# An antibody Fv against an MGMT family protein

The target is an MGMT family protein from candidate-phylum bacteria. Its binding site spans helices and loops in which arginines and lysines lie among aromatic and small polar residues.

Target sequence: MQNEPSALKKFAPDVFEYLTTIPKGKVTTYGQIARDLFLSTPRLVGKILHQNPDSSQFPCHRVVFSDGRLAPGYAFGGAKVQEQKLRAEGVIFKKNKVDLSKCLF

Starting antibody: VH: QVELVQSGAEVKKPGESLKISCKGSGYSFTNSTIGWVRQAPGKGLEWMGEIDVGFGDTEYSPSFQGQVTISADKSISTAYLQWSSLKASDTAMYYCARLSRDNSGLEYWGQGTLVTVSS VL: DIALTQPASVSGSPGQSITISCTGTSSDDDVLNYVSWYQQHPGKAPKLMIYEVSNRPSGVSNRFSGSKSGNTASLTISGLQAEDEADYYCSSYIFGKLRDVFGGGTKLTVL

Predicted complex (target, then binder):
């Protein structure tokens, strides 16, 4: 058994780079990131995003659940702050969920 | 098509060691996370822990930390649950299950391995 | 200490709708983010019915729906059928704790 870096350490740079490709007014999902980066589970994406060192450089607020729900565990102020940031960027909501038919990256 | 096949039922005595297996088939097994779930007779489901098969990273429920070892051999598409010293209270059905790559649920389940520990 | 509380049993008649609740013991908003629902018939492995609160895996009937309000997730089964009689478990991935927790289970009886 090797002393390999964990999957979190291995893939964190790739996930943070992926975030920089999501434009204002658009969102993606934990599952889509996991699929695009060949990760084993959306849970790994959640773990990585929680360690985001700089929300202004790495826009983790643009990642939502597969049904458009916001993340109560959003590290920079919870779902209310995430909603405020997304609305300021022009993301369209349907009730209290992001309208993925219009805003999915 | 993903399938998880677990090793057969075990009858053991307290103090004995045991390693049960969960063999996956399907293209993406080695890029997956396998969880272990216990169900004592007549009781509910309890999450024990999980392993990222490709990297060997494990997470354990606090209730099972130090009580079992979760491991995997990706070369033969197999995950393991292991006890160094069984107790009568370890009598239960043990399921392995694979997390979906598209969601956070335990989407594919093995058939279960019944472990009976009695003197 | 985080737990998910379900009623021990619920019942309904064929054709009716029923709802099974799953309540977190903490007011922490993270408790019910990744709620899943599992159906388990006697002697069989659990089957995933709902993931991420409200989504159905492929092959699961649209009679099954999930929702969340506050610190309670709900599984609703419409048009009850005899084969829906089973045990139902909620679970949630607890984001801040990096682990899953299962509820105690609910026995559904179709009368």
């Amino acid at each position: 058994m090797q002393n390999e870096p964990s999957a979190l350490k291995k893939f964190a740079p790739d996930v943070f780079e992926y975030l920089t490709t999501i434009p204002k007014g658009k969102v993606t999902t934990y599952g889509q990131i996991a699929r695009d980066l060949f990760l084993s589970t959306p849970r790994l994406v959640g773990k990585i995003l929680h360690q985001n060192p700089d929300s202004s450089q790495f826009p983790c607020h643009r990642v939502v659940f597969s049904d458009g729900r916001l993340a109560p565990g959003y590290a920079f102020g919870g779902a209310k702050v995430q909603e405020q940031k997304l609305r300021a960027e022009g993301v369209i909501f349907k009730k209290n969920k992001v309208d993925l038919s219009k805003c999915l990256f | 098509q993903v399938e998880l096949v677990q090793s057969g039922a075990e009858v053991k005595k307290p103090g004995e060691s045991l390693k049960i297996s969960c063999k996956g088939s399907g293209y993406s097994f080695t890029n997956s996370t396998i969880g272990w779930v216990r169900q004592a007779p007549g009781k509910g489901l309890e999450w024990m822990g999980e392993i990222d098969v490709g990297f060997g990273d494990t997470e354990y429920s606090p209730s099972f930390q130090g009580q079992v070892t979760i491991s995997a051999d990706k070369s033969i598409s197999t995950a393991y649950l292991q006890w160094s010293s069984l107790k009568a209270s370890d009598t239960a059905m043990y399921y392995c299950a694979r997390l979906s790559r598209d969601n956070s649920g335990l989407e594919y389940w093995g058939q279960g391995t019944l472990v009976t520990v009695s003197s | 200490d985080i737990a998910l509380t379900q009623p021990a049993s619920v019942s309904g008649s064929p054709g009716q709708s029923i709802t099974i609740s799953c309540t977190g013991t903490s007011s922490d908003d993270d408790v019910l983010n990744y709620v899943s629902w599992y159906q388990q018939h006697p002697g069989k492995a659990p089957k995933l019915m709902i993931y991420e609160v409200s989504n159905r895996p492929s092959g699961v009937s649209n009679r099954f729906s999930g929702s969340k309000s506050g610190n309670t997730a709900s599984l609703t089964i419409s048009g009850l059928q005899a084969e829906d009689e089973a045990d139902y478990y909620c679970s949630s991935y607890i984001f801040g704790k990096l682990r899953d927790v299962f509820g105690g289970g609910t026995k559904l009886t179709v009368l």

All structures and outcomes here are computed from models of the interface, and none is measured. Antibody residues carry H: for the heavy chain or L: for the light chain, target residues have no prefix, and numbering is sequential along each chain. Each step makes one or more swaps in the template, the best design so far.

## The loops around R43

In the starting model, the target's R43 forms salt bridges with H:E50 and L:D100, while H:L99, H:S104 and L:Y93 lie against it.

What happens when H:E50L and H:D57H in CDR-H2 are combined with L:V53Y in CDR-L2? The swaps are predicted to weaken binding, so the template stays. Originally H:E50 pairs with R43, H:D57 touches S6 and hydrogen-bonds to the A7 backbone, and L:V53 rests against R69. The variant cannot be placed reliably. Losing an acid beside R43 is a plausible cost, though the other swaps may contribute.

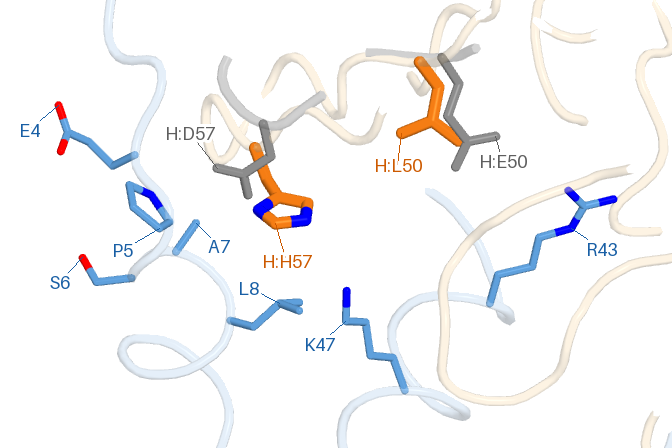
H:D57H and H:E50L near S6, A7, R43 and K47, with old side chains in gray, new ones in orange and target residues in blue. These views use one predicted model apiece and draw its polar contacts as dashes; the text follows the consensus of the predictions, so the two can differ.

How does H:S100L fare alone in CDR-H3? This variant is expected to be a weaker binder and is dropped. The serine only grazes S40, T41 and P42, and the leucine's placement is uncertain. The contacts do not explain the loss, although a larger side chain might disturb the loop.

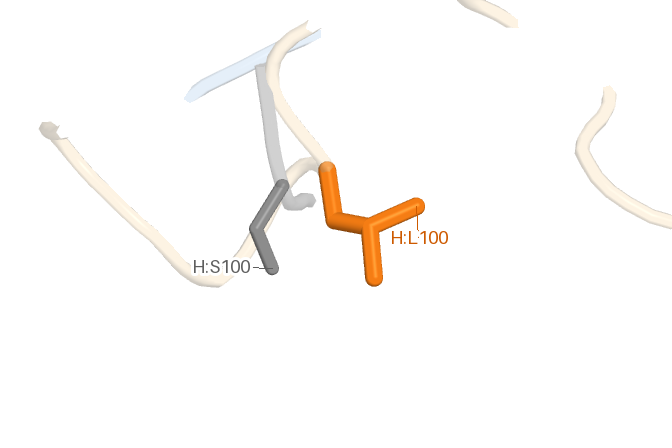
H:S100L, with no target residue close enough to be drawn.

What follows from H:L99P in CDR-H3 together with L:Y34D in CDR-L1? Predicted binding is about the same, and neither swap is kept. Proline still meets T41 and R43, and aspartate still meets F65. Elsewhere H:R101 gains contact with F38 and L:F95 with F65, perhaps offsetting a lost hydrogen bond from H:D52 to S40.

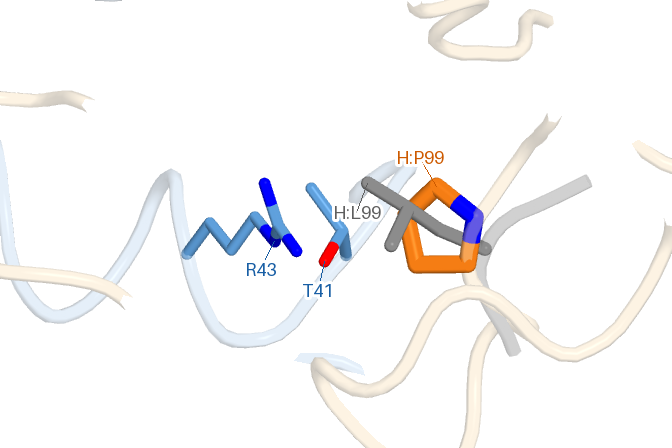
H:L99P beside T41 and R43.

What is the effect of H:R101F in CDR-H3 with L:Y93E in CDR-L3? The pair is predicted to weaken binding and is set aside. In the template, H:R101 hydrogen-bonds to the L39 backbone and L:Y93 lies against R43. A phenylalanine side chain cannot donate that bond, and glutamate offers R43 a charge but no aromatic face. Either could matter, but no dependable model of the complex emerges.

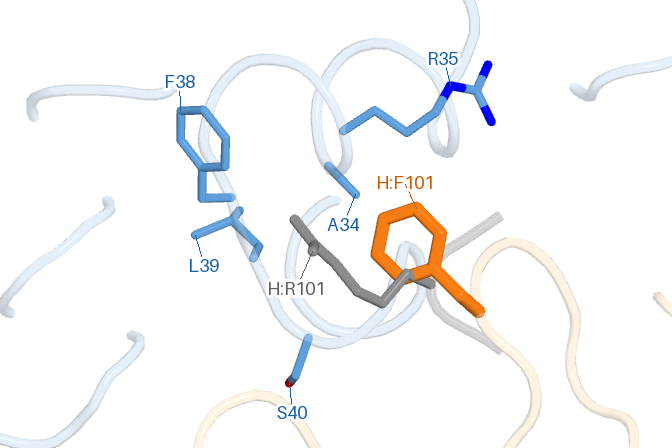
H:R101F near R35, F38, L39 and S40.

How do H:S100A and H:S104K act together in CDR-H3? The result is expected to be a weaker binder, leaving the template unchanged. H:S100 hardly reaches the target, whereas H:S104 touches R43 and hydrogen-bonds to it through its own backbone. The new geometry is unresolved, so repulsion between the lysine and R43 is only a possibility.

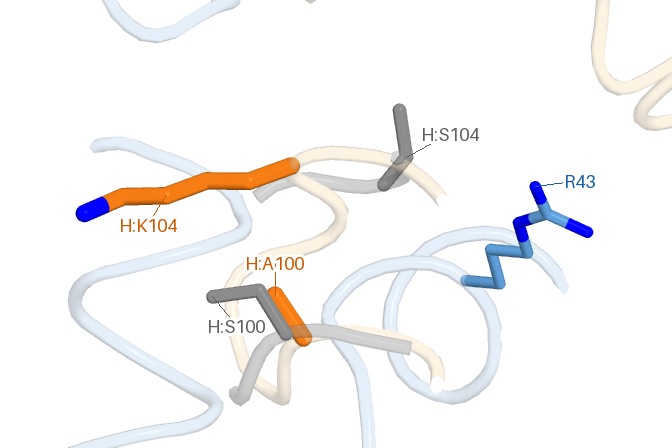
H:S104K and H:S100A laid onto the template's pose, with R43 drawn.

What does H:S104M do by itself? It is predicted to strengthen binding, and the variant becomes the template. Methionine preserves both interactions with R43 and also reaches P42. Its flexible, nonpolar side chain probably helps by covering a proline ring that serine leaves open.

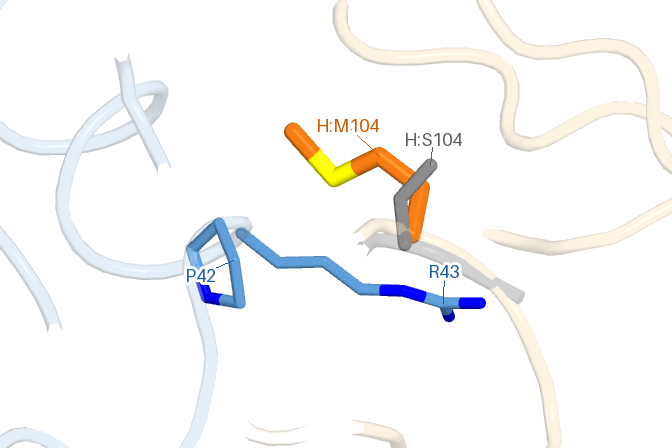
H:S104M beside P42 and R43.

## CDR-L3, CDR-L1 and the neighboring heavy loop

What comes of exchanging side chains within CDR-L3, through L:F95L and L:L98F? This design is expected to be a stronger binder, and both swaps are carried forward. L:F95 touches G46 and H50, while its leucine replacement keeps only G46. The new L:F98 adds H50 to that position's existing contact with K47. The ring may fit this helix better from its new position, but neither swap is tested alone.

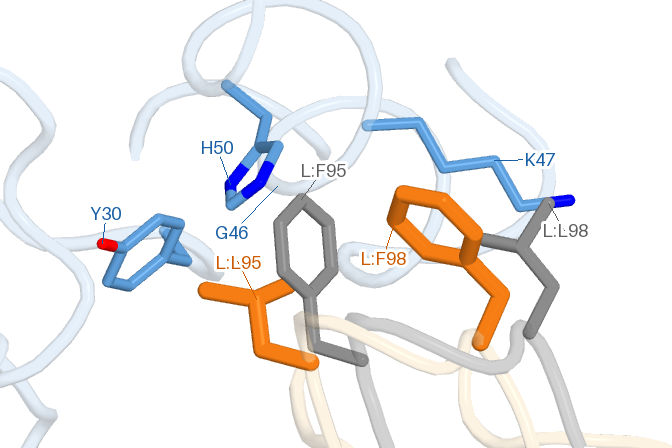
L:F95L and L:L98F with Y30, G46, K47 and H50.

How does the interface respond to L:D29L, L:Y93D and L:D100K? Binding is predicted to weaken greatly, and the template stands. Beforehand, L:D29 touches P72, L:Y93 flanks R43 and L:D100 forms a salt bridge with it. The variant has no trustworthy pose. A likely difficulty is that R43 loses an aromatic neighbor just as an acidic partner turns positive.

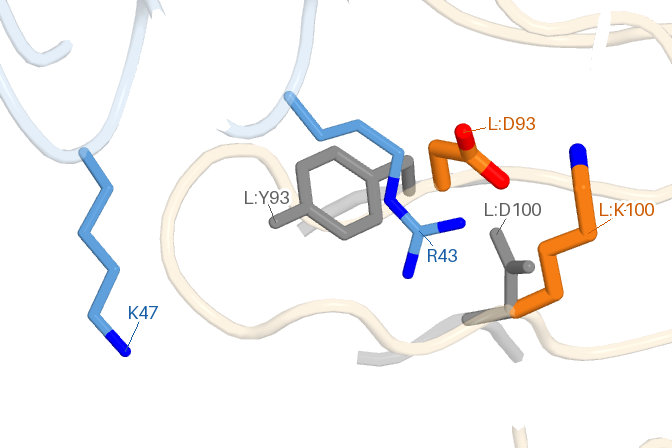
L:Y93D and L:D100K near R43 and K47.

What about H:R101F and H:M104N, joined by L:N33D in CDR-L1? The variant is expected to be a far weaker binder and is discarded. H:F101 loses the bond to L39 and finds no lasting partner. H:N104 hydrogen-bonds to R43 but gives up P42 and Y30, both of which methionine covers in the current template. L:D33 stays against F65 and P72 without the backbone bond to R69.

The antibody also shifts, separating H:N31 from F38, H:T33 from S40 and H:L99 from T41. The damage cannot be assigned to one swap.

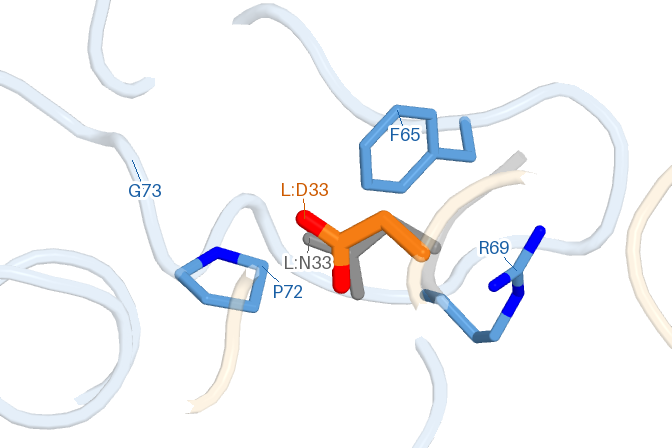
L:N33D among F65, R69, P72 and G73.

Where does H:D102Q in CDR-H3 lead when paired with L:Y34W? Together they are predicted to strengthen binding, and both enter the template. Glutamine remains against R35 without aspartate's salt bridge, while tryptophan keeps F65 and extends to Y30. Hydrogen bonds from H:R101 and L:E52 to the backbones of L39 and S66 disappear. Broader aromatic contact may outweigh these polar losses, though the swaps' separate effects are unknown.

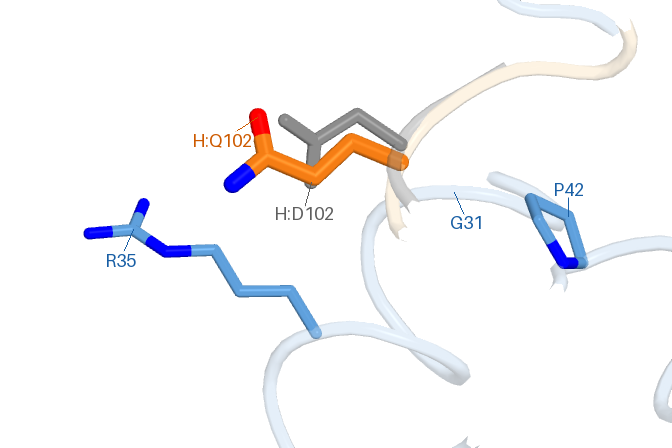
H:D102Q near G31, R35 and P42.

What does L:V31A do in CDR-L1? It leaves predicted binding essentially unchanged and is not adopted. Neither valine nor alanine makes sustained contact with the target, which probably explains the tolerance. Elsewhere H:R101 comes against S40, and L:D30 loses a hydrogen bond to the G73 backbone.

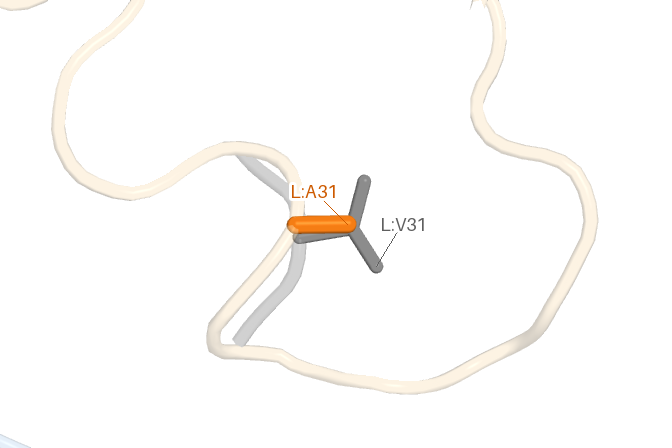
L:V31A, with no target residue within drawing range.

How does H:M104F compare with the template? It is expected to bind about equally well, so methionine stays. Phenylalanine covers the same Y30, P42 and R43 and retains the backbone bond. H:R101 gains contacts with L39 and S40, while L:D30 loses its bond to G73. The patch seems to accept either a flexible or an aromatic hydrophobic group.

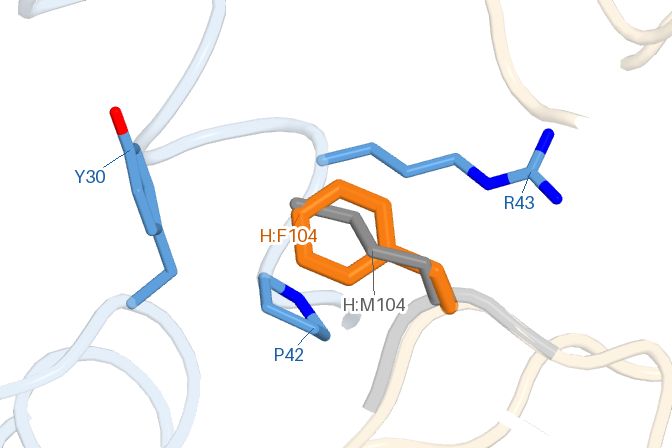
H:M104F beside Y30, P42 and R43.

## The S40 loop and the edges of the site

What results from H:T33H in CDR-H1 with H:Q102E and L:N33D? This step is predicted to weaken binding and is not kept. Histidine preserves the S40 hydrogen bond and adds contact with T41, and L:D33 retains asparagine's interactions. H:E102, despite its complementary charge, only skims R35, where glutamine sits closely.

H:R101 regains its bond to L39, but H:D52 loses S40, H:L99 loses T41 and H:E59 no longer nestles against K47. The bulkier histidine might displace its neighbors, though this step cannot establish that.

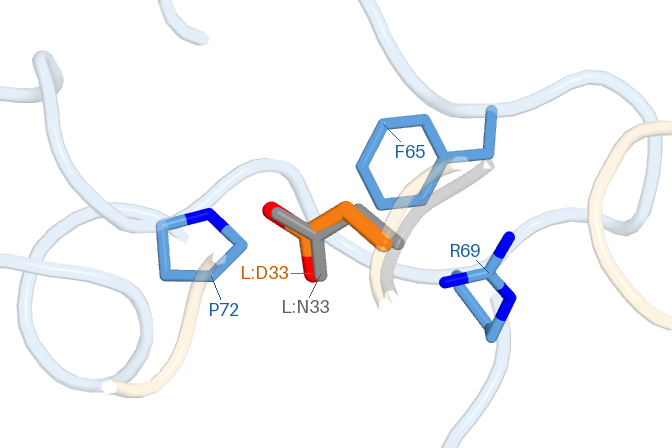
L:N33D with F65, R69 and P72.

What happens when H:L99P is paired with L:D30Y in CDR-L1? The design is expected to be a much weaker binder, and the template is retained. Proline now scarcely reaches T41 and R43, and tyrosine trades the G73 hydrogen bond for simple contact. H:T33 and H:D52 both lose their bonds to S40, and H:E59 loses close contact with K47.

A new salt bridge from H:E50 to K47 and a restored bond from H:R101 to L39 apparently do not compensate. Since proline is tolerated in the earlier pairing, the accompanying swap or the changed template probably matters.

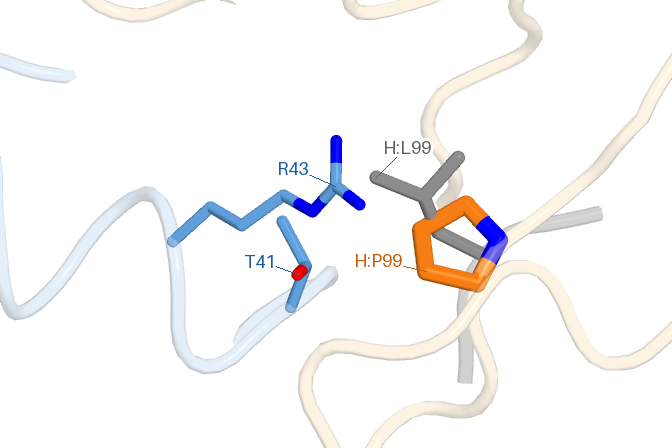
H:L99P next to T41 and R43.

How do two aspartates, H:E59D in CDR-H2 and H:L99D, affect the design? They are predicted to weaken binding sharply, so neither is carried forward. H:D59 keeps the K47 salt bridge but loses glutamate's snug fit. H:D99 hydrogen-bonds to T41 in place of leucine's packing against T41 and R43. L:D30 gains contact with G73, but H:T33 loses S40 and H:M104 loses Y30. Burying a charge at H:99 without a salt bridge may cost more than the new bond returns.

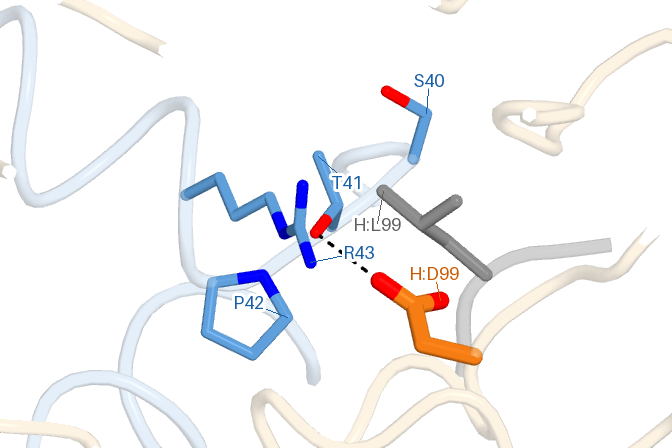
H:L99D near S40, T41, P42 and R43.

What do H:T33S and L:V53P change? Predicted binding stays roughly level, and the template remains. Serine lacks threonine's hydrogen bond and merely brushes S40 and T41. Proline has only glancing contact with D67 and R69, whereas valine rests on R69. Neither original interaction appears essential here.

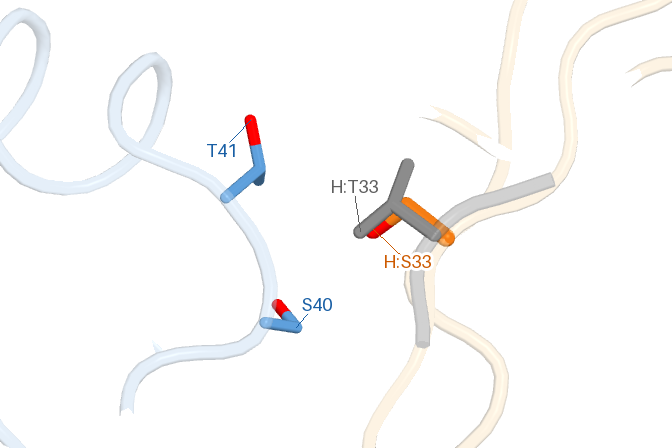
H:T33S beside S40 and T41.

How does H:Q102S fare with L:N55H in CDR-L2 and L:F98N? The combination is expected to be a stronger binder and becomes the template. Serine maintains contact with R35. Histidine keeps asparagine's hydrogen bond to S66, adds one to its backbone and settles against it. L:N98 holds K47 but releases H50. Elsewhere the framework residue L:K68 comes against R69, and H:D52 loses its bond to S40. Fuller engagement of S66 is a plausible source of the gain, but no swap is isolated.

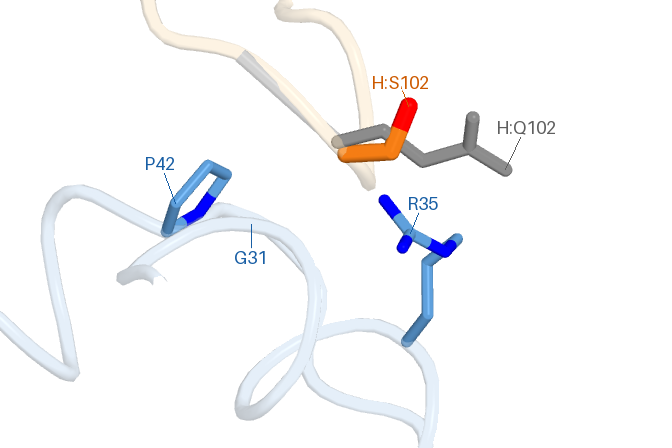
H:Q102S near G31, R35 and P42.

## The whole interface

This last template is the best design overall and is expected to be a far stronger binder than the start. It differs from the start by H:D102S, H:S104M, L:Y34W, L:N55H, L:F95L and L:L98N, and its interface is modelled with confidence.

Final antibody: VH: QVELVQSGAEVKKPGESLKISCKGSGYSFTNSTIGWVRQAPGKGLEWMGEIDVGFGDTEYSPSFQGQVTISADKSISTAYLQWSSLKASDTAMYYCARLSRSNMGLEYWGQGTLVTVSS VL: DIALTQPASVSGSPGQSITISCTGTSSDDDVLNWVSWYQQHPGKAPKLMIYEVSHRPSGVSNRFSGSKSGNTASLTISGLQAEDEADYYCSSYILGKNRDVFGGGTKLTVL

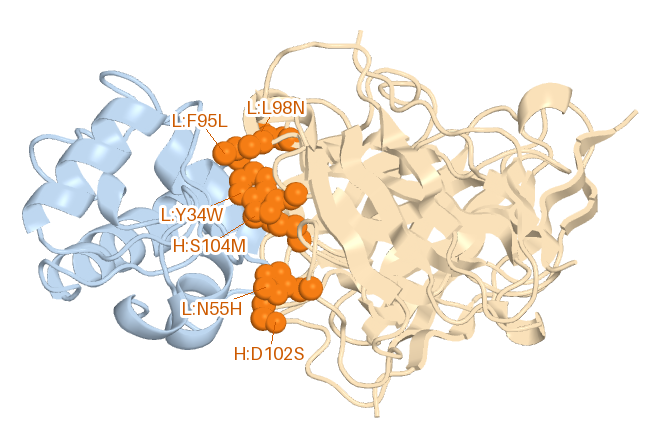
The final complex, with the target in pale blue, the antibody in pale orange and side chains that differ from the start as orange spheres.

The predictions favor surrounding R43 with acids at H:50 and L:100, an aromatic ring at L:93 and a nonpolar side chain at H:99. Next to this center, they favor hydrophobic cover for Y30, P42 and F65, from methionine or phenylalanine at H:104 and tryptophan at L:34. The evidence is clearest at H:104, where swaps are tested alone.

Toward the edges, the favored design has histidine at L:55 against S66, leucine at L:95 against G46 and H50, glutamate at H:59 against K47, and hydrogen bonds to the F38–S40 loop. A neutral polar residue at H:102 appears sufficient beside R35.

The models argue against leucine at H:100. With less certainty, because the swaps come in groups, they also disfavor stripping R43 of its acidic or aromatic partners, placing lysine beside it, or introducing aspartate at H:99 or L:33 or phenylalanine at H:101.